Substitutions in a nanobody against a HicA family toxin

The target is a type II toxin-antitoxin system HicA family toxin from uncultured Fenollaria sp., possibly one domain of it: MSKKDKLIKKLRNQPNGMSPEEMEQILVYIGYEFRNQVGSHRHFVRIVNGRQHRFDLLMNKNPVKRYLVDDLLEIIEGE

The starting binder is a 113-residue nanobody: QVQLQESGGGLVQAGGSLRLSCAASGNTSGIYSMGWYRQAPGKEREFVAAISRSGSTDYADSVKGRFTISRDNAKNTVYLQMNSLKPEDTAVYYCASGTTGYWGQGTQVTVSS

This is the structural model for those sequences.
């Protein structure tokens, strides 16, 4: 099982235990690129079918808040 | 190609209540979580509350127990019920989607003592 597959498995099985660093690794694995940081917020972007998709990750909360985990899960499941 | 339109702001006495609405229109397929932020004069915009499509919520500590976020996915609308309002809650309240980068124009909430 790849490093990517293990992280995504953790995201599904331990949604309340994700660190900001783990969330960032998943974002990068699925094609997001870091664009900029404002305060504790890292802004990620990817292009899907010519459209810009964004993700704003708050780096100073560990574990990451569940609504952000839900967003990432739904993005992954929609692929 | 997404528009977010806030409504429900106004002037209210301390201890009172207001309900904000945020309607999303256009191509809403890229909207996941929606949230509320606020900005008082001379201060940075701050997080208030957020809700995922599945109903998971988060609140700033300063509003927990007083504010409730909810959503109607069929109407693409998010609500913020604000109870026990304090003068410190006075701000422009913005609706936003962190997965699209769109923000509403804001609605003024003024809480008098």
């Amino acid at each position: 099982m790849s490093k990517k597959d293990k992280l995504i498995k953790k995201l599904r099985n331990q949604p309340n235990g994700m660190s900001p660093e783990e969330m960032e690794q998943i974002l990068v694995y699925i094609g997001y690129e870091f664009r900029n940081q404002v305060g504790s917020h890292r802004h990620f972007v990817r292009i899907v079918n010519g459209r810009q998709h964004r993700f704003d990750l708050l780096m100073n909360k560990n574990p990451v808040k569940r609504y952000l985990v839900d967003d990432l899960l739904e993005i992954i499941e929609g692929e | 190609q997404v528009q977010l339109q806030e409504s429900g702001g106004g002037l209210v006495q301390a201890g009172g209540s207001l309900r904000l609405s945020c309607a999303a229109s256009g191509n809403t397929s890229g909207i996941y979580s929606m949230g509320w932020y606020r900005q008082a004069p001379g201060k940075e915009r701050e997080f208030v509350a957020a809700i995922s499509r599945s109903g998971s919520t988060d609140y700033a500590d300063s509003v927990k127990g007083r504010f409730t976020i909810s959503r109607d996915n069929a109407k693409n609308t998010v609500y913020l019920q604000m109870n026990s309002l304090k003068p410190e809650d006075t701000a422009v309240y913005y609706c936003a989607s962190g997965t699209t980068g769109y923000w509403g124009q804001g609605t003024q909430v003024t809480v008098s003592s």

The target site comprises Arg66, Tyr67, Asp70, Asp71, Glu74 and Ile75 in helices, Arg51, His53 and Arg54 in strands, and Lys65 in a loop. Numbering is sequential along each chain, with no antibody scheme. All structures and binding outcomes here are computed, and none has been measured. Each variant is made from, and compared with, the best design so far.

The first variant is Ser56→Asp. This CDR2 serine lies against target Arg66 and hydrogen-bonds to Asp70. The substitution is predicted to weaken binding greatly. The model finds no reliable complex, perhaps because the new carboxylate repels Asp70.

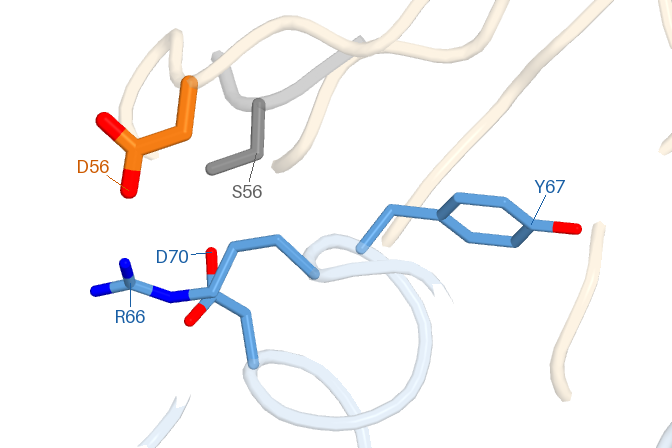
Ser56→Asp near target Arg66, Tyr67 and Asp70, with the old side chain gray, the new one orange and target residues blue. Each close-up shows one of several predicted models, with close polar atoms joined by dashes; the text counts only contacts that most of the models share.

Next is Tyr32→Phe + Arg53→Ile. Tyr32, in CDR1, rests on target Asp71, Glu74 and Ile75, while Arg53, in CDR2, forms a salt bridge with Glu74. By the model, the variant is far less likely to bind. Its placement is uncertain. Stripping two polar groups from an acidic patch is plausibly costly, though their effects cannot be separated.

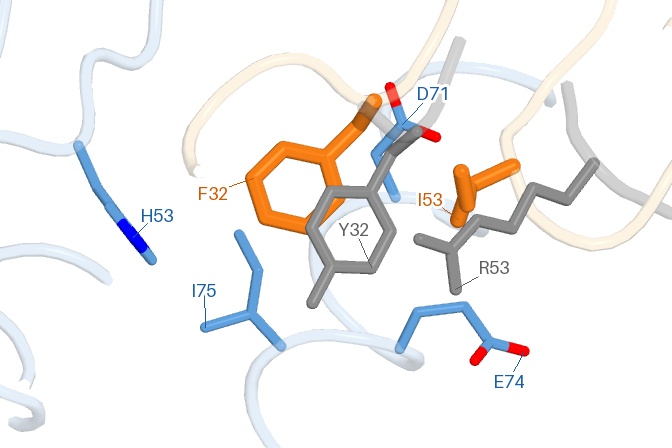
Tyr32→Phe + Arg53→Ile with target His53, Asp71, Glu74 and Ile75.

Ser56→Arg puts a positive charge where serine meets target Arg66 and Asp70. Predicted binding is much weaker, and no dependable arrangement emerges. Arginine could pair with Asp70, but may be too long here or be repelled by Arg66.

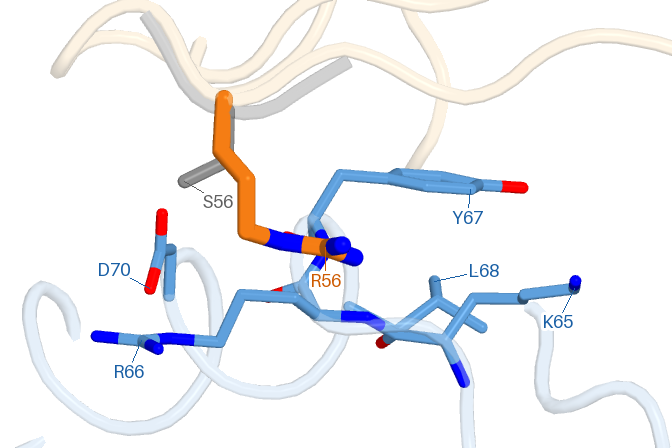
Ser56→Arg laid onto the earlier design's pose, with target Lys65, Arg66, Tyr67, Leu68 and Asp70.

Arg53→Asn + Gly98→Glu replaces the binder's salt-bridge partner for Glu74 and a CDR3 glycine that grazes target Arg54, Phe55 and Asp56. The pair is predicted to impair binding severely. Asn53 hydrogen-bonds to Glu74 without offsetting its charge, and Glu98 makes only faint contacts. Binder Ser33 loses its hydrogen bond to the target Tyr67 backbone, and Phe47 leaves Tyr67. Either substitution could be responsible.

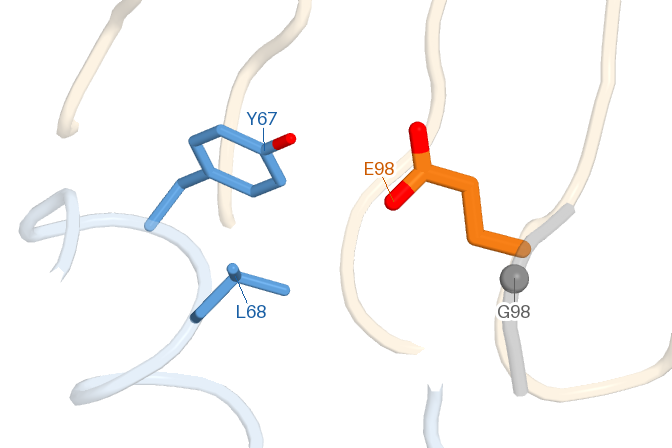
Gly98→Glu with target Tyr67 and Leu68.

Ser52→Gly + Ser56→Gly removes two CDR2 hydroxyls bonded to target Asp70, from serines that also touch Tyr67 and Arg66, respectively. The variant is predicted to bind far more weakly. Neither glycine keeps steady contact. Binder Phe47 reaches Lys65, but the Ser54–Asp70, Ser33–Tyr67 and Asp58–Lys65 links between binder and target all break, suggesting that the serines help seat the whole loop.

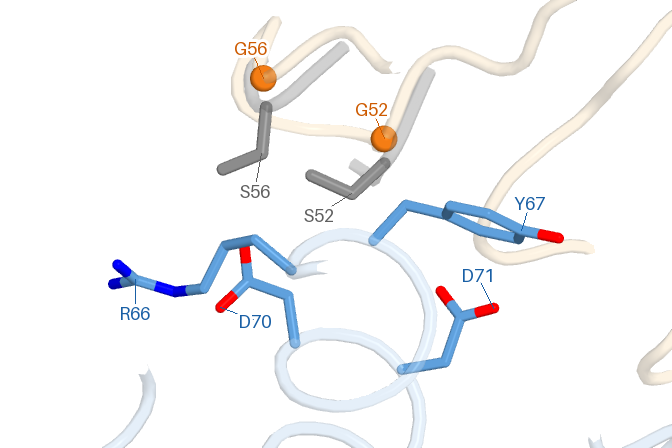
Ser52→Gly + Ser56→Gly with target Arg66, Tyr67, Asp70 and Asp71.

Ser54→Trp changes another CDR2 serine that hydrogen-bonds to target Asp70. The model makes binding much less likely. Tryptophan spreads over Asp70, Leu73 and Glu74 and hydrogen-bonds to Glu74, yet binder Ser33 loses its bond to the Tyr67 backbone. The bulky ring may gain its contacts by shifting the rest of the interface.

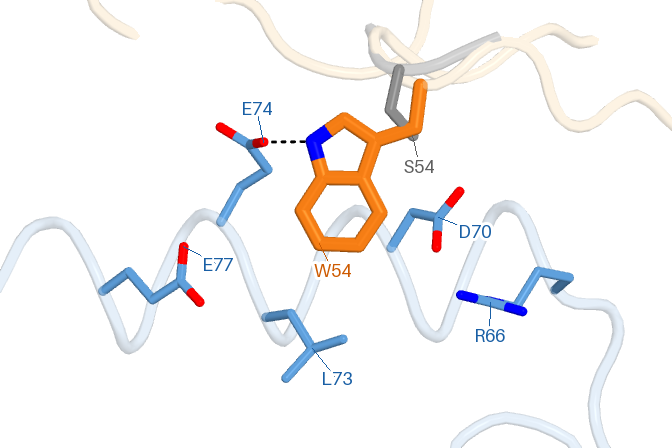
Ser54→Trp with target Arg66, Asp70, Leu73, Glu74 and Glu77.

Asp58→Glu lengthens a CDR2 residue that touches target Tyr67 and forms a salt bridge with Lys65. This is predicted to weaken binding sharply. Glutamate still touches Tyr67, but the salt bridge and the Ser33 bond to Tyr67 are gone. Reach seems to matter here as well as charge.

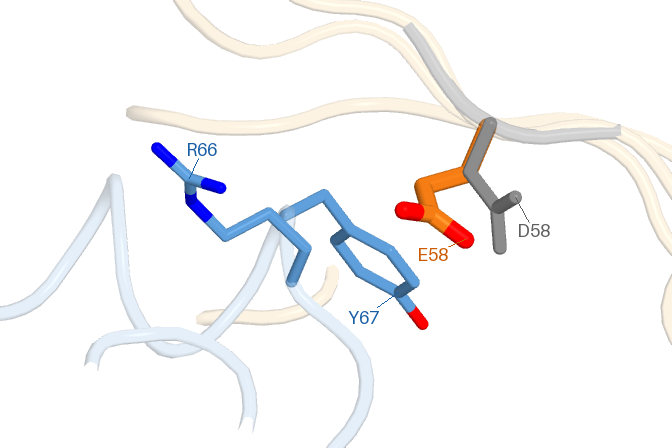
Asp58→Glu with target Arg66 and Tyr67, the old binder laid onto the new pose.

Ser52→Gly, now alone, removes the side chain that lies against target Tyr67 and bonds to Asp70. The variant is far less likely to bind, by the model. It cannot be placed with confidence, so losing this one hydroxyl, or loosening the loop with glycine, appears enough to unsettle the complex.

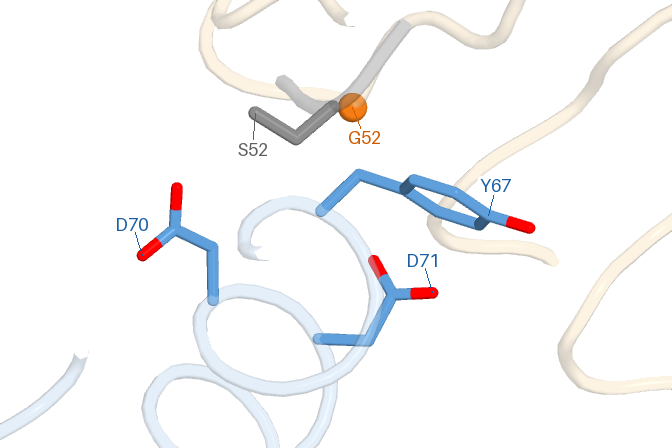
Ser52→Gly with target Tyr67, Asp70 and Asp71.

Ser54→Ala removes the hydroxyl that this CDR2 position offers to target Asp70. It is predicted to improve binding, and becomes the best design so far. Alanine only brushes Asp70 and Glu74, while binder Ser33 settles against Tyr67 and Phe47 moves off it. The contacts do not clearly explain the gain. Taken with tryptophan, the result suggests that small size matters more here than hydrogen bonding.

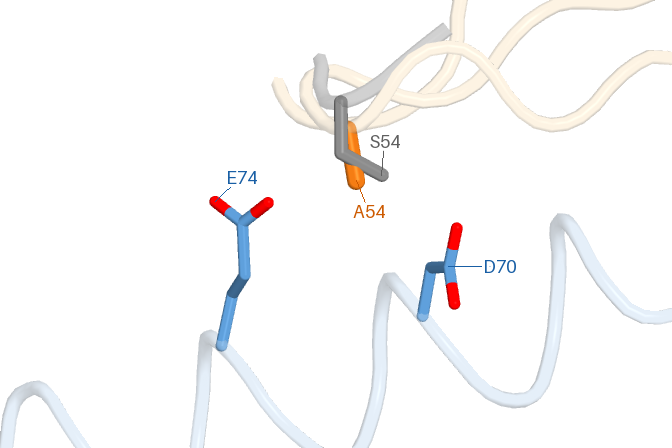
Ser54→Ala with target Asp70 and Glu74.

With Ala54 carried forward, Ser52→Arg + Arg53→Lys alters the serine touching target Tyr67 and Asp70 and the arginine paired with Glu74. A large loss of binding is predicted, with no trustworthy model of the complex. Both new charges suit an acidic surface in principle, but arginine may crowd position 52, and lysine's own effect is unknown.

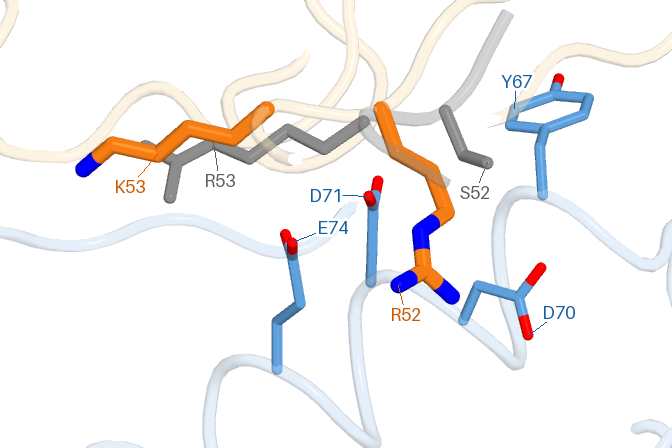
Ser52→Arg + Arg53→Lys with target Tyr67, Asp70, Asp71 and Glu74.

Thr99→Ser removes a methyl group in CDR3, where the binder backbone hydrogen-bonds to that of target Arg54. The substitution is predicted to impair binding greatly. Ser99 instead bonds to the target Asp56 backbone and to Asp71, and touches Phe55. Framework Tyr37 and Phe47 gain contacts, but Ser33 loses its bond to Tyr67, Ser52 leaves Tyr67 and Ser56 leaves Arg66. Threonine's branched side chain may hold CDR3 in a position compatible with the other loops.

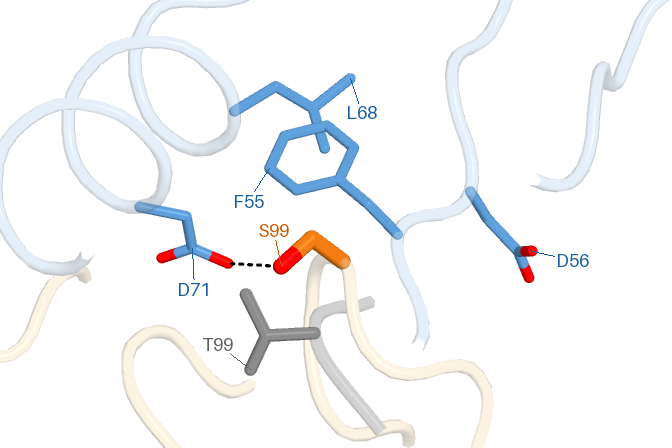
Thr99→Ser with target Phe55, Asp56, Leu68 and Asp71, the old binder laid onto the new pose.

Ser56→Asn + Thr99→Ser changes the threonine backbone-paired with target Arg54, along with a serine now touching Arg66, Tyr67 and Asp70. This variant is predicted to bind more weakly, though the drop is smaller than with Thr99→Ser alone. Ser99 shifts as before, and the Ser33 bond to Tyr67 again breaks. Binder Asp58 trades its Lys65 salt bridge for a bond to the Arg66 backbone. Asn56 keeps the Arg66 contact and Asp70 hydrogen bond, which may soften the loss.

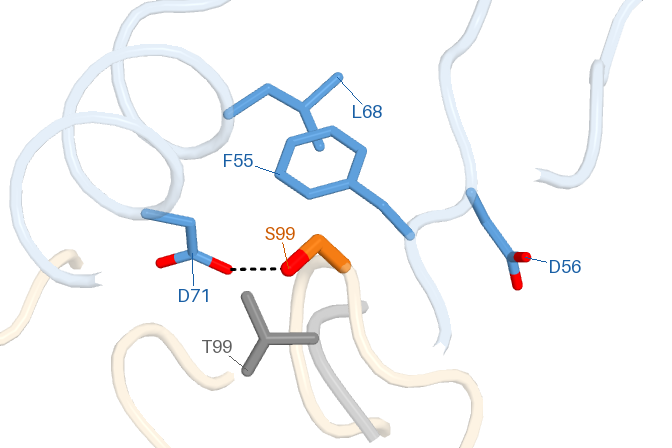
Thr99→Ser with target Phe55, Asp56, Leu68 and Asp71, the old binder laid onto the new pose.

Tyr32→His + Gly98→Ser changes the CDR1 ring resting on target Asp71, Glu74 and Ile75 and the CDR3 glycine skimming Arg54, Phe55 and Asp56. Together they are predicted to strengthen binding, and both join Ala54 in the best design so far. His32 keeps the ring's contacts and adds a hydrogen bond to Glu74, while Ser98 only grazes Arg54. Binder Ser33 no longer lies against Tyr67 but keeps the bond to its backbone. The Glu74 bond is a plausible cause, although neither substitution is tested alone.

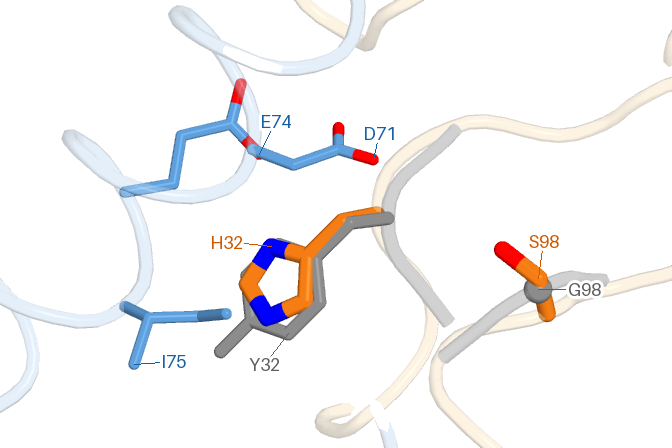
Tyr32→His + Gly98→Ser with target Asp71, Glu74 and Ile75.

His32→Phe + Ala50→Ser replaces that Glu74-bonded ring and a CDR2 alanine lying against target Tyr67. By the model, binding becomes far less likely, and the complex is poorly defined. Phenylalanine cannot supply the hydrogen bond, and serine puts a polar group against an aromatic ring. Either could contribute.

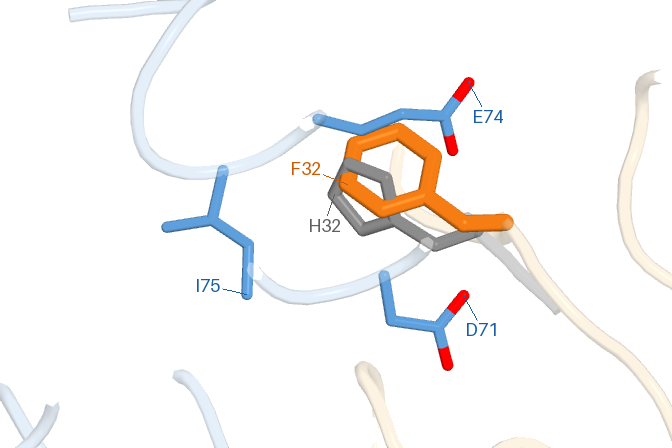
His32→Phe with target Asp71, Glu74 and Ile75.

In Ser33→Met + Gly101→Tyr, the CDR1 serine bonds to target Asp71 and the Tyr67 backbone, while the CDR3 glycine hardly reaches Arg54. The pair is predicted to weaken binding greatly, and the model settles on no convincing arrangement. Methionine cannot replace the serine hydroxyl, but tyrosine's bulk may also interfere.

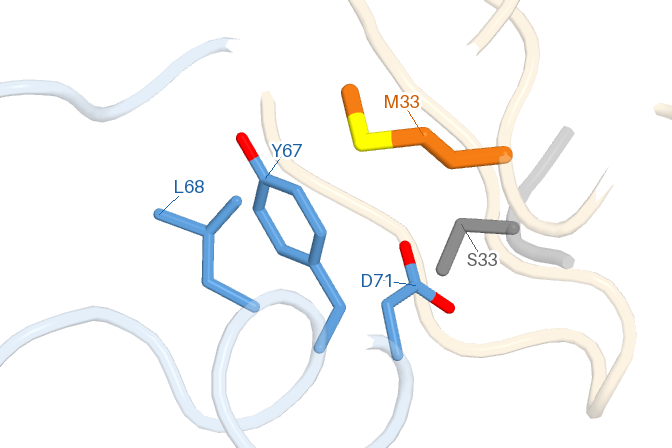
Ser33→Met with target Tyr67, Leu68 and Asp71.

Arg53→Gly removes the binder side chain that lies along target Glu74 and pairs with its charge. Predicted binding falls steeply. Glycine scarcely reaches Glu74. Binder Ser33, Tyr37 and Phe47 pick up contacts, but Ser33 loses its Tyr67 backbone bond and Ser56 leaves Arg66 and Tyr67. The arginine probably helps anchor CDR2.

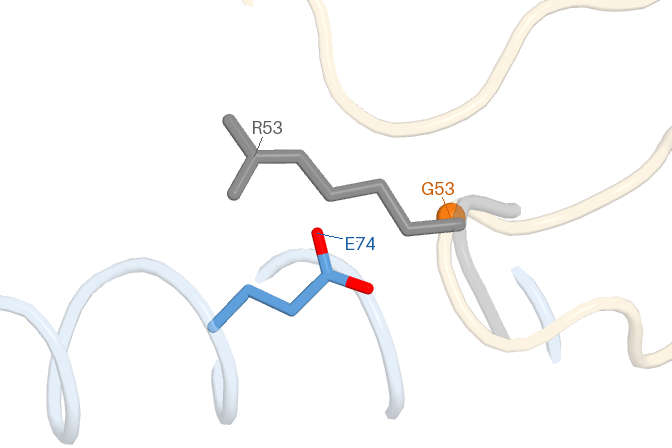
Arg53→Gly with target Glu74.

The best design overall is Tyr32→His + Ser54→Ala + Gly98→Ser. It is predicted to bind far more tightly than the start, with a confidently modelled interface.

Its sequence is: QVQLQESGGGLVQAGGSLRLSCAASGNTSGIHSMGWYRQAPGKEREFVAAISRAGSTDYADSVKGRFTISRDNAKNTVYLQMNSLKPEDTAVYYCASSTTGYWGQGTQVTVSS

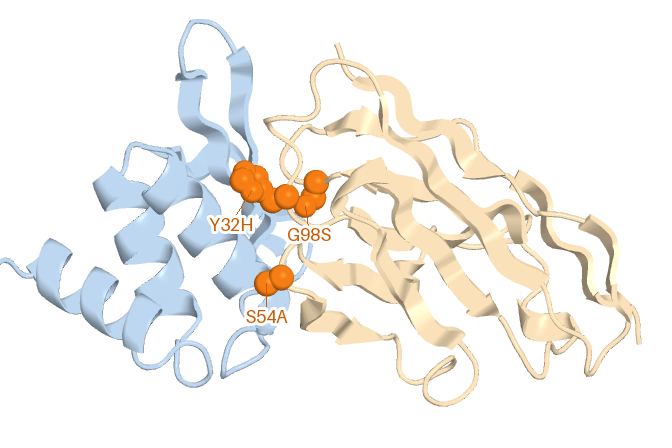
The final complex, with the target pale blue, the binder pale orange and side chains that differ from the start as orange spheres.

For this target, the predictions favor compact polar side chains facing Asp70 and Asp71, supplied by binder Ser33, Ser52 and Ser56. Target Glu74 is best met by Arg53 and a ring able to hydrogen-bond, His32, which also covers Ile75. Binder Ala50 lies against target Tyr67, the short acid Asp58 pairs with Lys65, and Thr99 keeps the backbone pairing with Arg54. Alanine is preferred at binder position 54, and serine at 98 is at least tolerated.

The predictions disfavor either charge at binder position 56, glycine at 52 or 53, a bulky ring at 54, a longer acid at 58 and serine at 99. New contacts alone are a poor guide. Every variant with weaker predicted binding and a defined complex loses the bond from binder Ser33 to the target Tyr67 backbone, so the models favor changes that leave that bond in place.